# Fitting a Minibinder to an M15 Family Peptidase

The surface covered by this binder belongs to a peptidase M15 family protein from Cytophagales. It is made largely of loops and strands, which offer aromatic side chains for nonpolar contact and backbone groups for hydrogen bonding. The binder is a three-helix miniprotein of 67 residues.

Target sequence: MKLTDNFFVSEVTCKCGCVLPDDIKANLKKVAKNLEVIRAEIGNKVLNINSGYRCLKHNTKVGGAKASKHMQGIATDIRCKTITPIELAKIIERLMDAGKISKGGIGVYKTFVHYDIRGYKVKF

Starting binder: QDEEIFRRLRRAIREFRRWQENPGEMSEEELAEVLEELGNLYRQLRRRLSSPRIRRELRRLKEVLGP

The two are predicted to dock like this:
Amino acid sequence: MKLTDNFFVSEVTCKCGCVLPDDIKANLKKVAKNLEVIRAEIGNKVLNINSGYRCLKHNTKVGGAKASKHMQGIATDIRCKTITPIELAKIIERLMDAGKISKGGIGVYKTFVHYDIRGYKVKF
Amino acid sequence: QDEEIFRRLRRAIREFRRWQENPGEMSEEELAEVLEELGNLYRQLRRRLSSPRIRRELRRLKEVLGP
């Protein structure tokens, strides 16, 4: 089942396999629309999603914060095989500053970038 | 030094919570400064896991930022 043209529900469900609540799915569609803009900006290269929605149980297991934006279904951890996390984060920030994607958190990690649509920009 | 980082953290979290409770009482520029400070402190703390105090403060900051 597709969320958007290039992103599927199966890519953003909780790793524990729990049911995806309808309100969370609606949030994930908003995130996926932003990921489509990011994907287009990088020349339609594949954006791999390491993590999308996390239920409380799974979020706790992986050491996530109780306030994690993944639990609200508004965050994804993404990577691209041919673009470093640092460069991907710069692209995301440029798009956000230009108003082309929703304002949110940008977190740079060793192998991926966290992007969320919390409504205000914060880099971590 | 750690005490300066902790003082900055307490102040930044206090300002962020003030915005959360009363959004209209903080300008966009003020909010941007608070958010930049929180991000800077988060990055500094997660690279400096040298003591139990730093680990506790990082955990607190994770709950504020919700990564």

At the start, binder residues F16, W19 and L35 gather around target Y120. Along the binder's second helix, Y42, R43 and R46 meet a patch formed by target V108, Y109, K123 and F124. Near the binder's C-terminus, E63, G66 and P67 follow the target segment from A65 to K69, while the backbone of binder L65 hydrogen-bonds to target R118.

Each round applies changes to the running best binder and compares the variant with it. Every gain, loss or tie described here, like every structure, is a computational estimate rather than a measurement.

## Round 1: A32R+E63D

With A32R+E63D, the design is about as likely to bind as before, by the model, so the starting sequence remains the running best. Binder position 32 has no lasting contact in either form. In the third helix, E63 lies against target A65 and K66 and hydrogen-bonds to the backbone of K66 and A67. Aspartate, one methylene shorter, keeps only the interactions with K66. New hydrogen bonds to the target backbone may offset the loss: binder R59 reaches target G63 and G64, and binder K62 reaches G63.

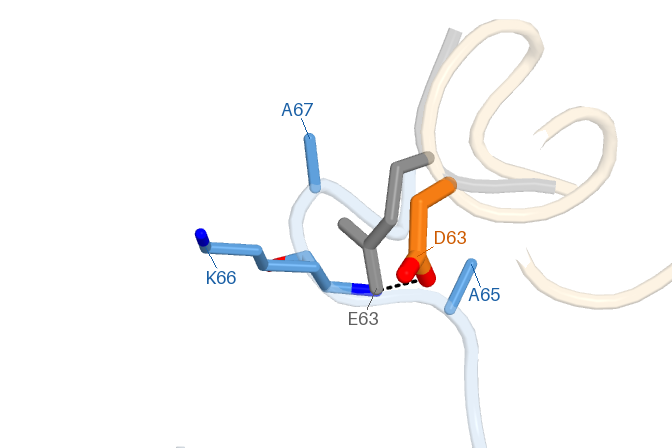
E63D beside target A65, K66 and A67, with the old side chain in gray, the new one in orange and target residues in blue. The close-ups each come from a single predicted structure, whose polar contacts are dashed; a bond that most other predictions lack is treated as absent in the text.

## Round 2: L31F+E37A

L31F+E37A makes binding more likely, by the model, and becomes the running best. In the second helix, L31 has no persistent partner, whereas F31 reaches target Y120. Binder L65 also gains contact with target F124, and position 37 stays out of the interface. The larger aromatic side chain plausibly extends the nonpolar enclosure around Y120, although its effect cannot be separated from that of E37A.

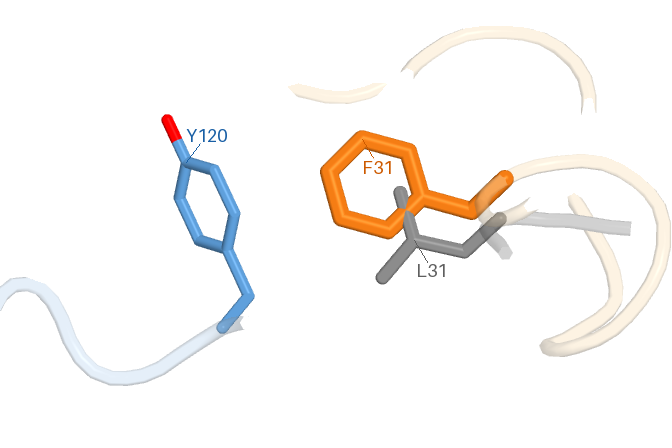
L31F shown with target Y120.

## Round 3: F16V+G39A

The model rates F16V+G39A far less likely to bind, and the pair is discarded. The variant cannot be placed reliably on the target, so any explanation rests on the earlier structure. There, binder F16 leans against target Y120, and binder G39 just grazes target K123 and F124. Valine may be too short to cover the tyrosine, or alanine's added methyl group may crowd a close approach.

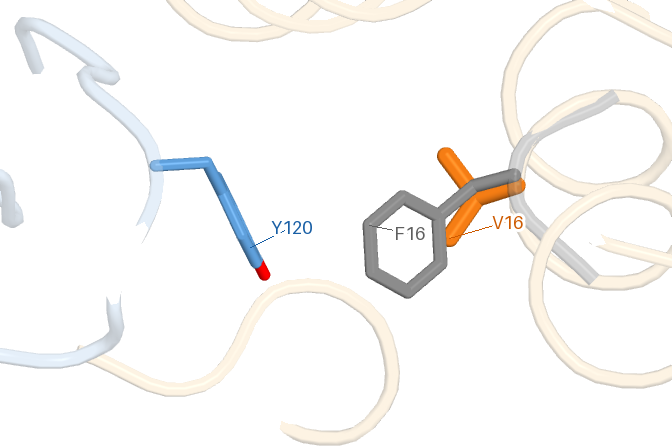
F16V near target Y120, with the variant superimposed on the earlier design's pose.

## Round 4: F31W+L35Y

F31W+L35Y is also far less likely to bind, by the model, and yields no dependable complex. In the running best, binder F31 and L35 both touch target Y120, and L35 also meets target V122. Both replacements add bulk and a polar group, which may be more than this nonpolar cluster can accommodate.

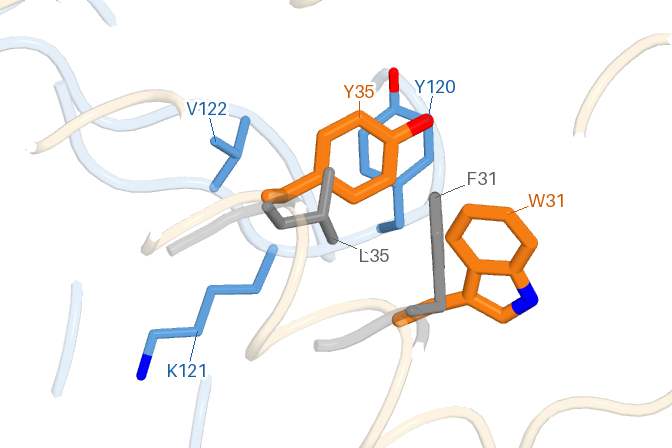
F31W+L35Y overlaid on the earlier pose, with target Y120, K121 and V122.

## Round 5: R43L+G66E

After R43L+G66E, predicted binding is far less likely. Binder L43 still rests on target F124 but cannot supply arginine's hydrogen bond to the target K123 backbone. Binder E66 preserves glycine's main-chain bond to target K69, adds a salt bridge to that lysine and touches target A67. Elsewhere, binder F16 leaves target Y120, and binder Y42 loses the hydrogen bond it makes to target Y109 in the running best. A new salt bridge can thus accompany a poorer interface overall.

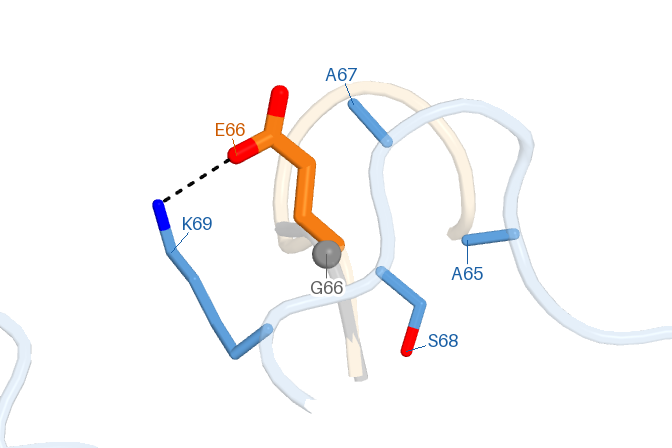
G66E among target A65, A67, S68 and K69.

## Round 6: F31M+Y42F

By the model, F31M+Y42F is far less likely to bind, and its position on the target is uncertain. Binder Y42 sets its ring against target F124 and hydrogen-bonds to target Y109. Phenylalanine keeps the ring but lacks the hydroxyl, while methionine at binder position 31 puts a flexible chain where a ring met target Y120. Either loss could contribute.

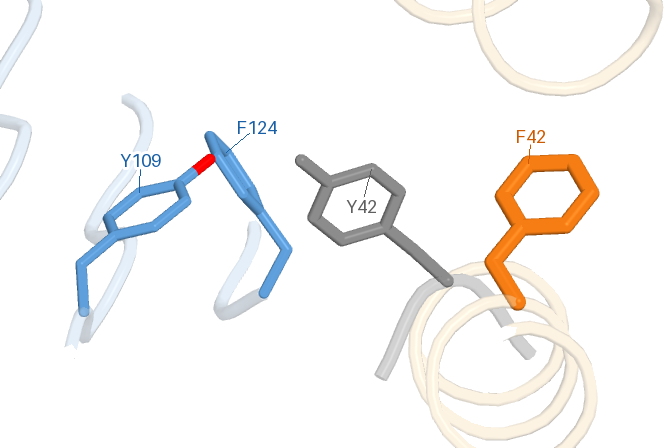
Y42F placed on the earlier pose, alongside target Y109 and F124.

## Round 7: R43H+P67K

R43H+P67K leaves the design far less likely to bind in the prediction, with no trustworthy bound arrangement. Histidine probably cannot span the distance from binder position 43 to the target K123 backbone. The binder's last residue, P67, nestles against target F124 and bonds through its backbone to target S68. A long, charged lysine may be a poor substitute for that compact, rigid ring.

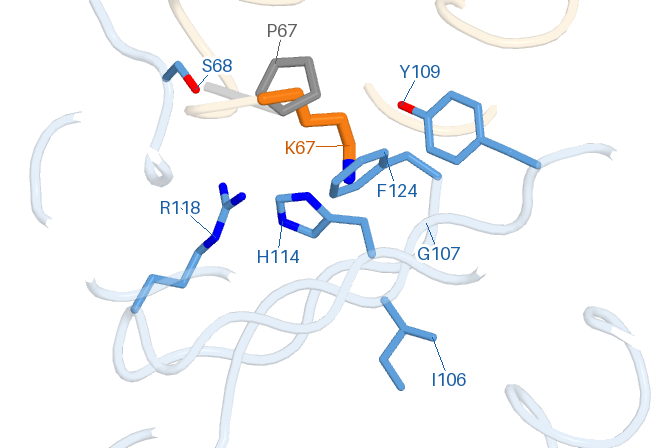
P67K mapped onto the earlier pose, with target residues including S68, Y109, H114, R118 and F124.

## Round 8: F31L+R46W

The F31L+R46W variant is less likely to bind, by the model, and is set aside. Returning binder position 31 to leucine removes its contact with target Y120. Binder W46 still lies against target Y109, as arginine does, but the hydrogen bond to the target V108 backbone disappears. With losses at separate sites, neither change can take the blame alone.

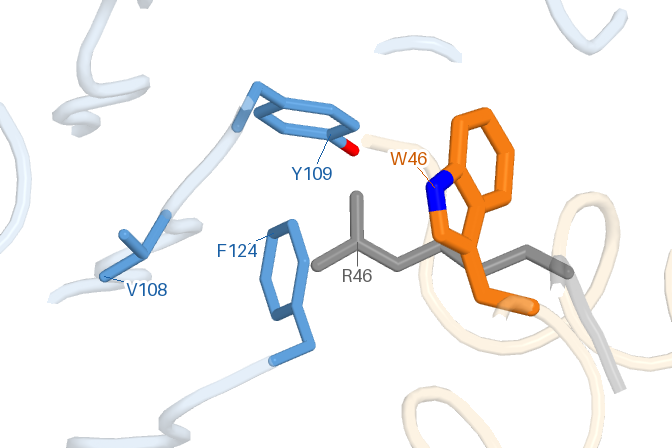
R46W with target V108, Y109 and F124.

## Round 9: Q20E+N22A

The Q20E+N22A variant is more likely to bind, by the model, and these changes join L31F+E37A in the running best. Binder position 20 lies in the first helix and position 22 in the following loop. Neither engages the target steadily before or after, so contacts do not explain the gain. An effect on the binder's own fold or charge is possible.

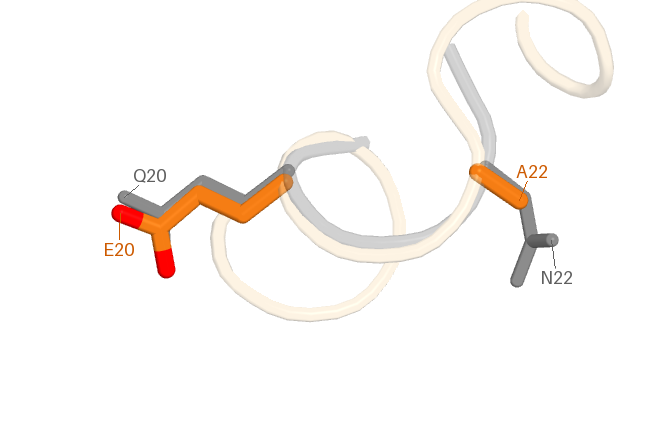
Q20E+N22A, with no target residue near enough to be drawn.

## Round 10: E57A+E63D

E57A+E63D lowers the modelled likelihood of binding. Position 57, in the binder's third helix, has no regular target partner as either residue. Binder D63 holds on to target K66 but gives up the contact with target A65 and the bond to the A67 backbone. Unlike in round 1, no new bonds appear elsewhere, which may explain the different result.

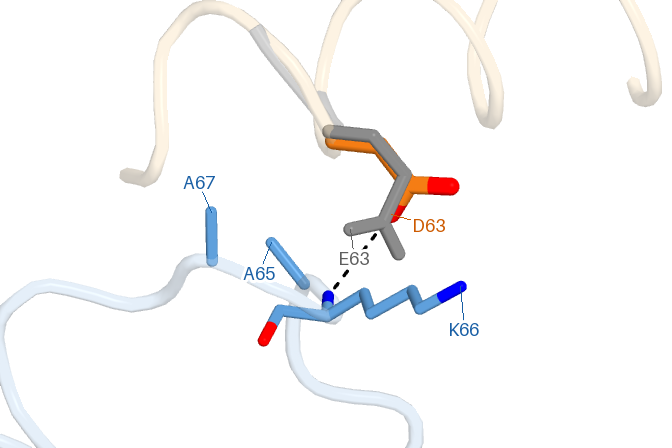
E63D next to target A65, K66 and A67.

## Round 11: L49M+E63D

With L49M+E63D, binding is again less likely, by the model. Binder loop position 49 remains outside the interface, and D63 once more reaches only target K66. In addition, binder L65 loses its nonpolar contacts with target V122 and F124, suggesting that the end of the third helix sits less snugly.

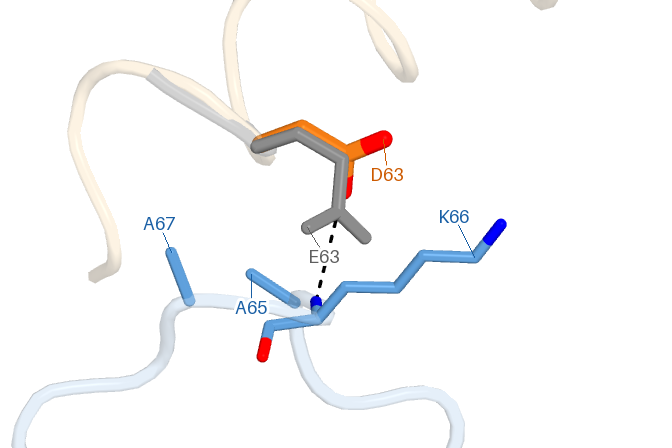
Target A65, K66 and A67 around the E63D change.

## Round 12: R11I+E63D

The model finds R11I+E63D less likely to bind than the running best. Neither arginine nor isoleucine at binder position 11 makes sustained contact, while D63 again lets go of target A65 and A67. The same decline with different accompanying changes points toward the shortened side chain, although E63D is not tested alone.

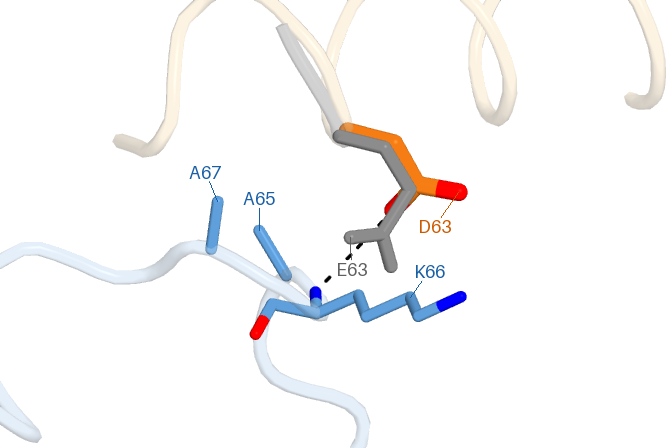
A close view of E63D and target A65, K66 and A67.

## Round 13: E63Q+L65A

E63Q+L65A is far less likely to bind, by the model, and gives no reliable docking geometry. Glutamine has glutamate's length but lacks its charge, so it may accept hydrogen bonds less well from the backbone of target K66 and A67. Alanine at binder position 65 could in principle keep the backbone bond to target R118, but it lacks the bulk that leucine sets against target V122 and F124.

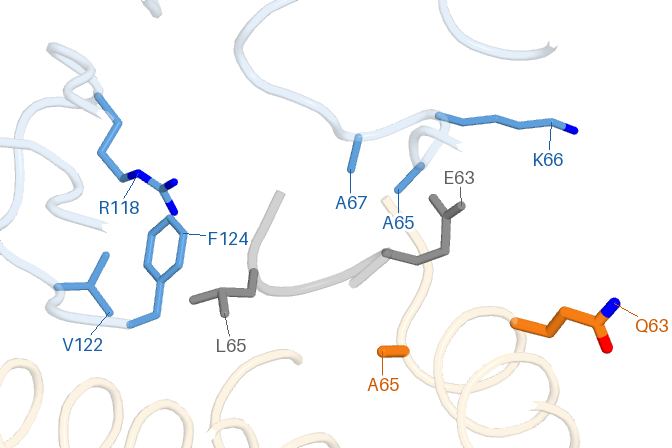
E63Q+L65A superimposed on the earlier pose, with target A65, K66, A67, R118, V122 and F124.

## Round 14: Y42W+R43W

Introducing Y42W+R43W makes modelled binding far less likely. Both tryptophans find partners: binder W42 touches target Y109 and F124, and binder W43 touches target V108 and F124. However, the hydrogen bonds to target Y109 and the K123 backbone vanish. Farther away, binder E63 loses its bond to target A67, and binder L65 parts from target V122. Extra aromatic surface apparently cannot replace these polar bonds, and its bulk may disturb the wider fit.

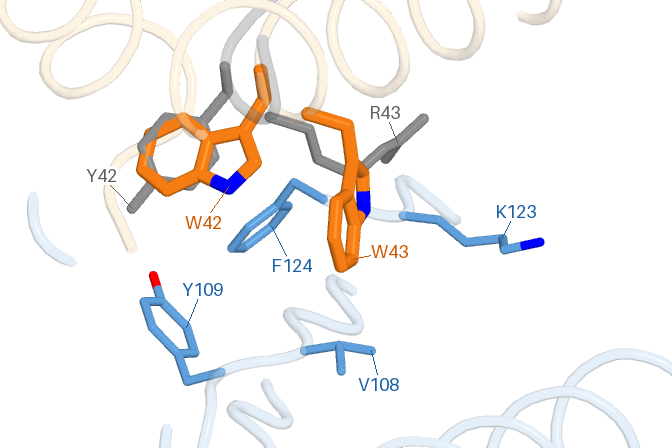
Y42W+R43W with target V108, Y109, K123 and F124.

## Round 15: F31L+R46H

F31L+R46H is less likely to bind, according to the model. As in round 8, binder L31 has no stable contact with target Y120. Binder H46 only brushes target Y109 and makes no bond to the target V108 backbone. Histidine and tryptophan both miss that bond, which suggests a role for arginine's reach, though both are tested only alongside F31L.

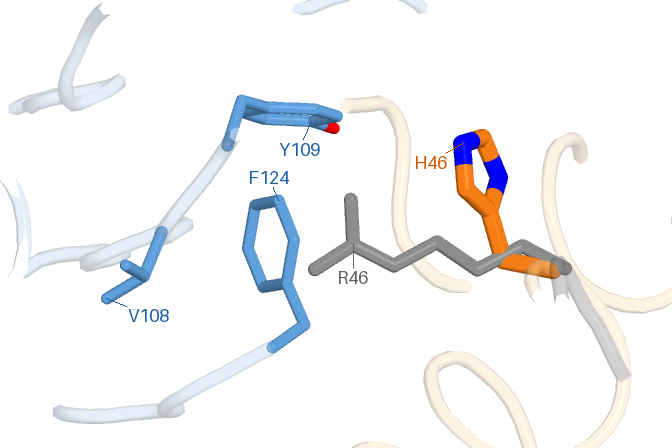
R46H shown beside target V108, Y109 and F124.

## Round 16: F16E+K62I

For F16E+K62I, the computed likelihood of binding falls sharply, and no convincing complex emerges. Glutamate at binder position 16 would put a charge, costly to bury, where a nonpolar ring meets target Y120. Binder K62 only skims target A65 and A67, so F16E is the more obvious suspect, but K62I may contribute.

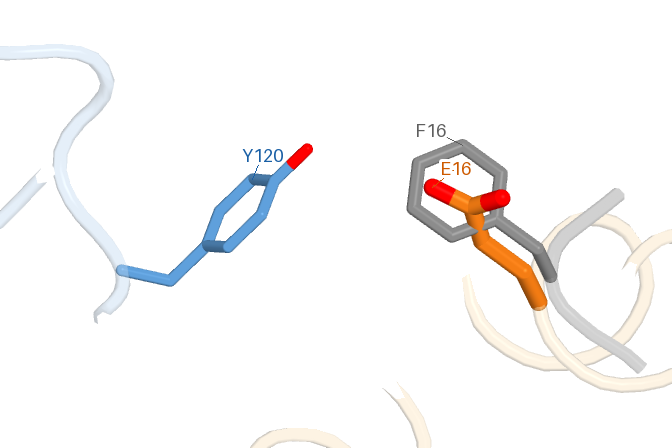
F16E overlaid on the earlier pose, next to target Y120.

## Round 17: R43V+P67Y

R43V+P67Y is far less likely to bind, by the model, which cannot settle on a placement for it. Valine at binder position 43 has no side-chain donor for the target K123 backbone. Tyrosine may be too large for the space that binder P67 occupies by target S68 and F124. As in round 7, the two positions change together, so their shares are unknown.

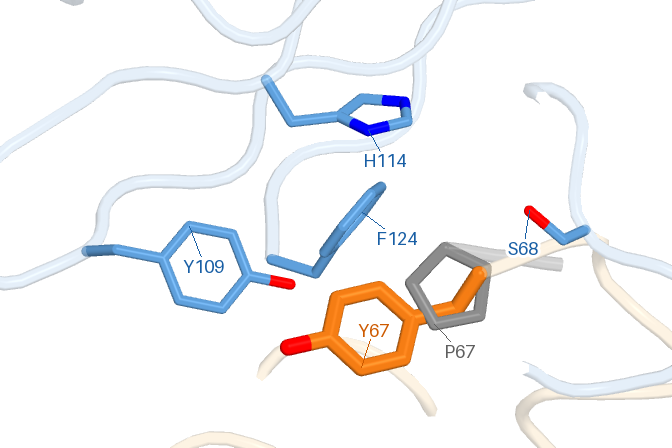
P67Y set onto the earlier pose, among target S68, Y109, H114 and F124.

## Round 18: E36D+E63D

E36D+E63D makes the design less likely to bind, by the model, and is not kept. Binder position 36 has no enduring contact with either acid in place. D63 again retains target K66 while losing A65 and A67, consistent with a loop that is better reached by glutamate.

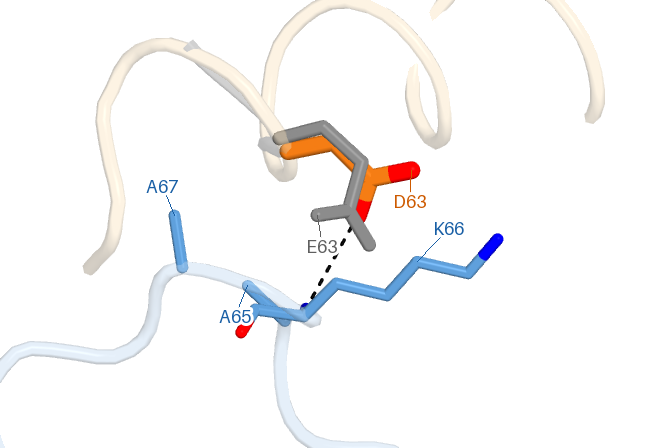
E63D together with target residues A65, K66 and A67.

## The resulting design

The overall best is the round 9 design, which carries Q20E+N22A+L31F+E37A. By the model, it is more likely to bind than the starting design, and its interface is predicted with confidence.

Final binder: QDEEIFRRLRRAIREFRRWEEAPGEMSEEEFAEVLEALGNLYRQLRRRLSSPRIRRELRRLKEVLGP

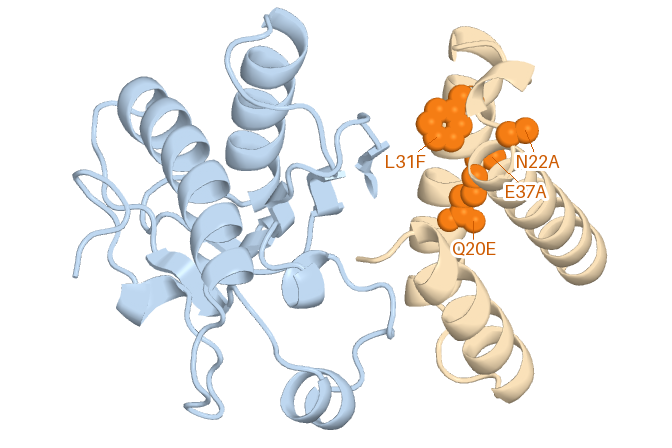
The whole final complex, with the target in pale blue, the binder in pale orange and side chains that differ from the start as orange spheres.

## What this target wants from a binder

Because all changes come in pairs, preferences at single positions are inferences. Around target Y120, the predictions favor a fitted nonpolar cluster of binder F16, W19, F31 and L35. Variants that shrink or charge position 16, remove the ring at 31, or enlarge 31 and 35 together all fare worse.

Along the binder's second helix, they favor side chains that combine surface contact with hydrogen bonding: tyrosine at 42 for target Y109 and F124, and arginines at 43 and 46 for the backbone of target K123 and V108. At the binder's C-terminus, they favor glutamate at 63 for the target's A65 to A67 loop, leucine at 65 against target V122 and F124, and a compact glycine and proline at 66 and 67.

The predictions argue against shortening side chains that reach the target backbone, and against trading their hydrogen bonds for aromatic bulk or a salt bridge elsewhere. The changes they favor leave the existing contact residues in place and fall at positions that begin with no steady hold on the target.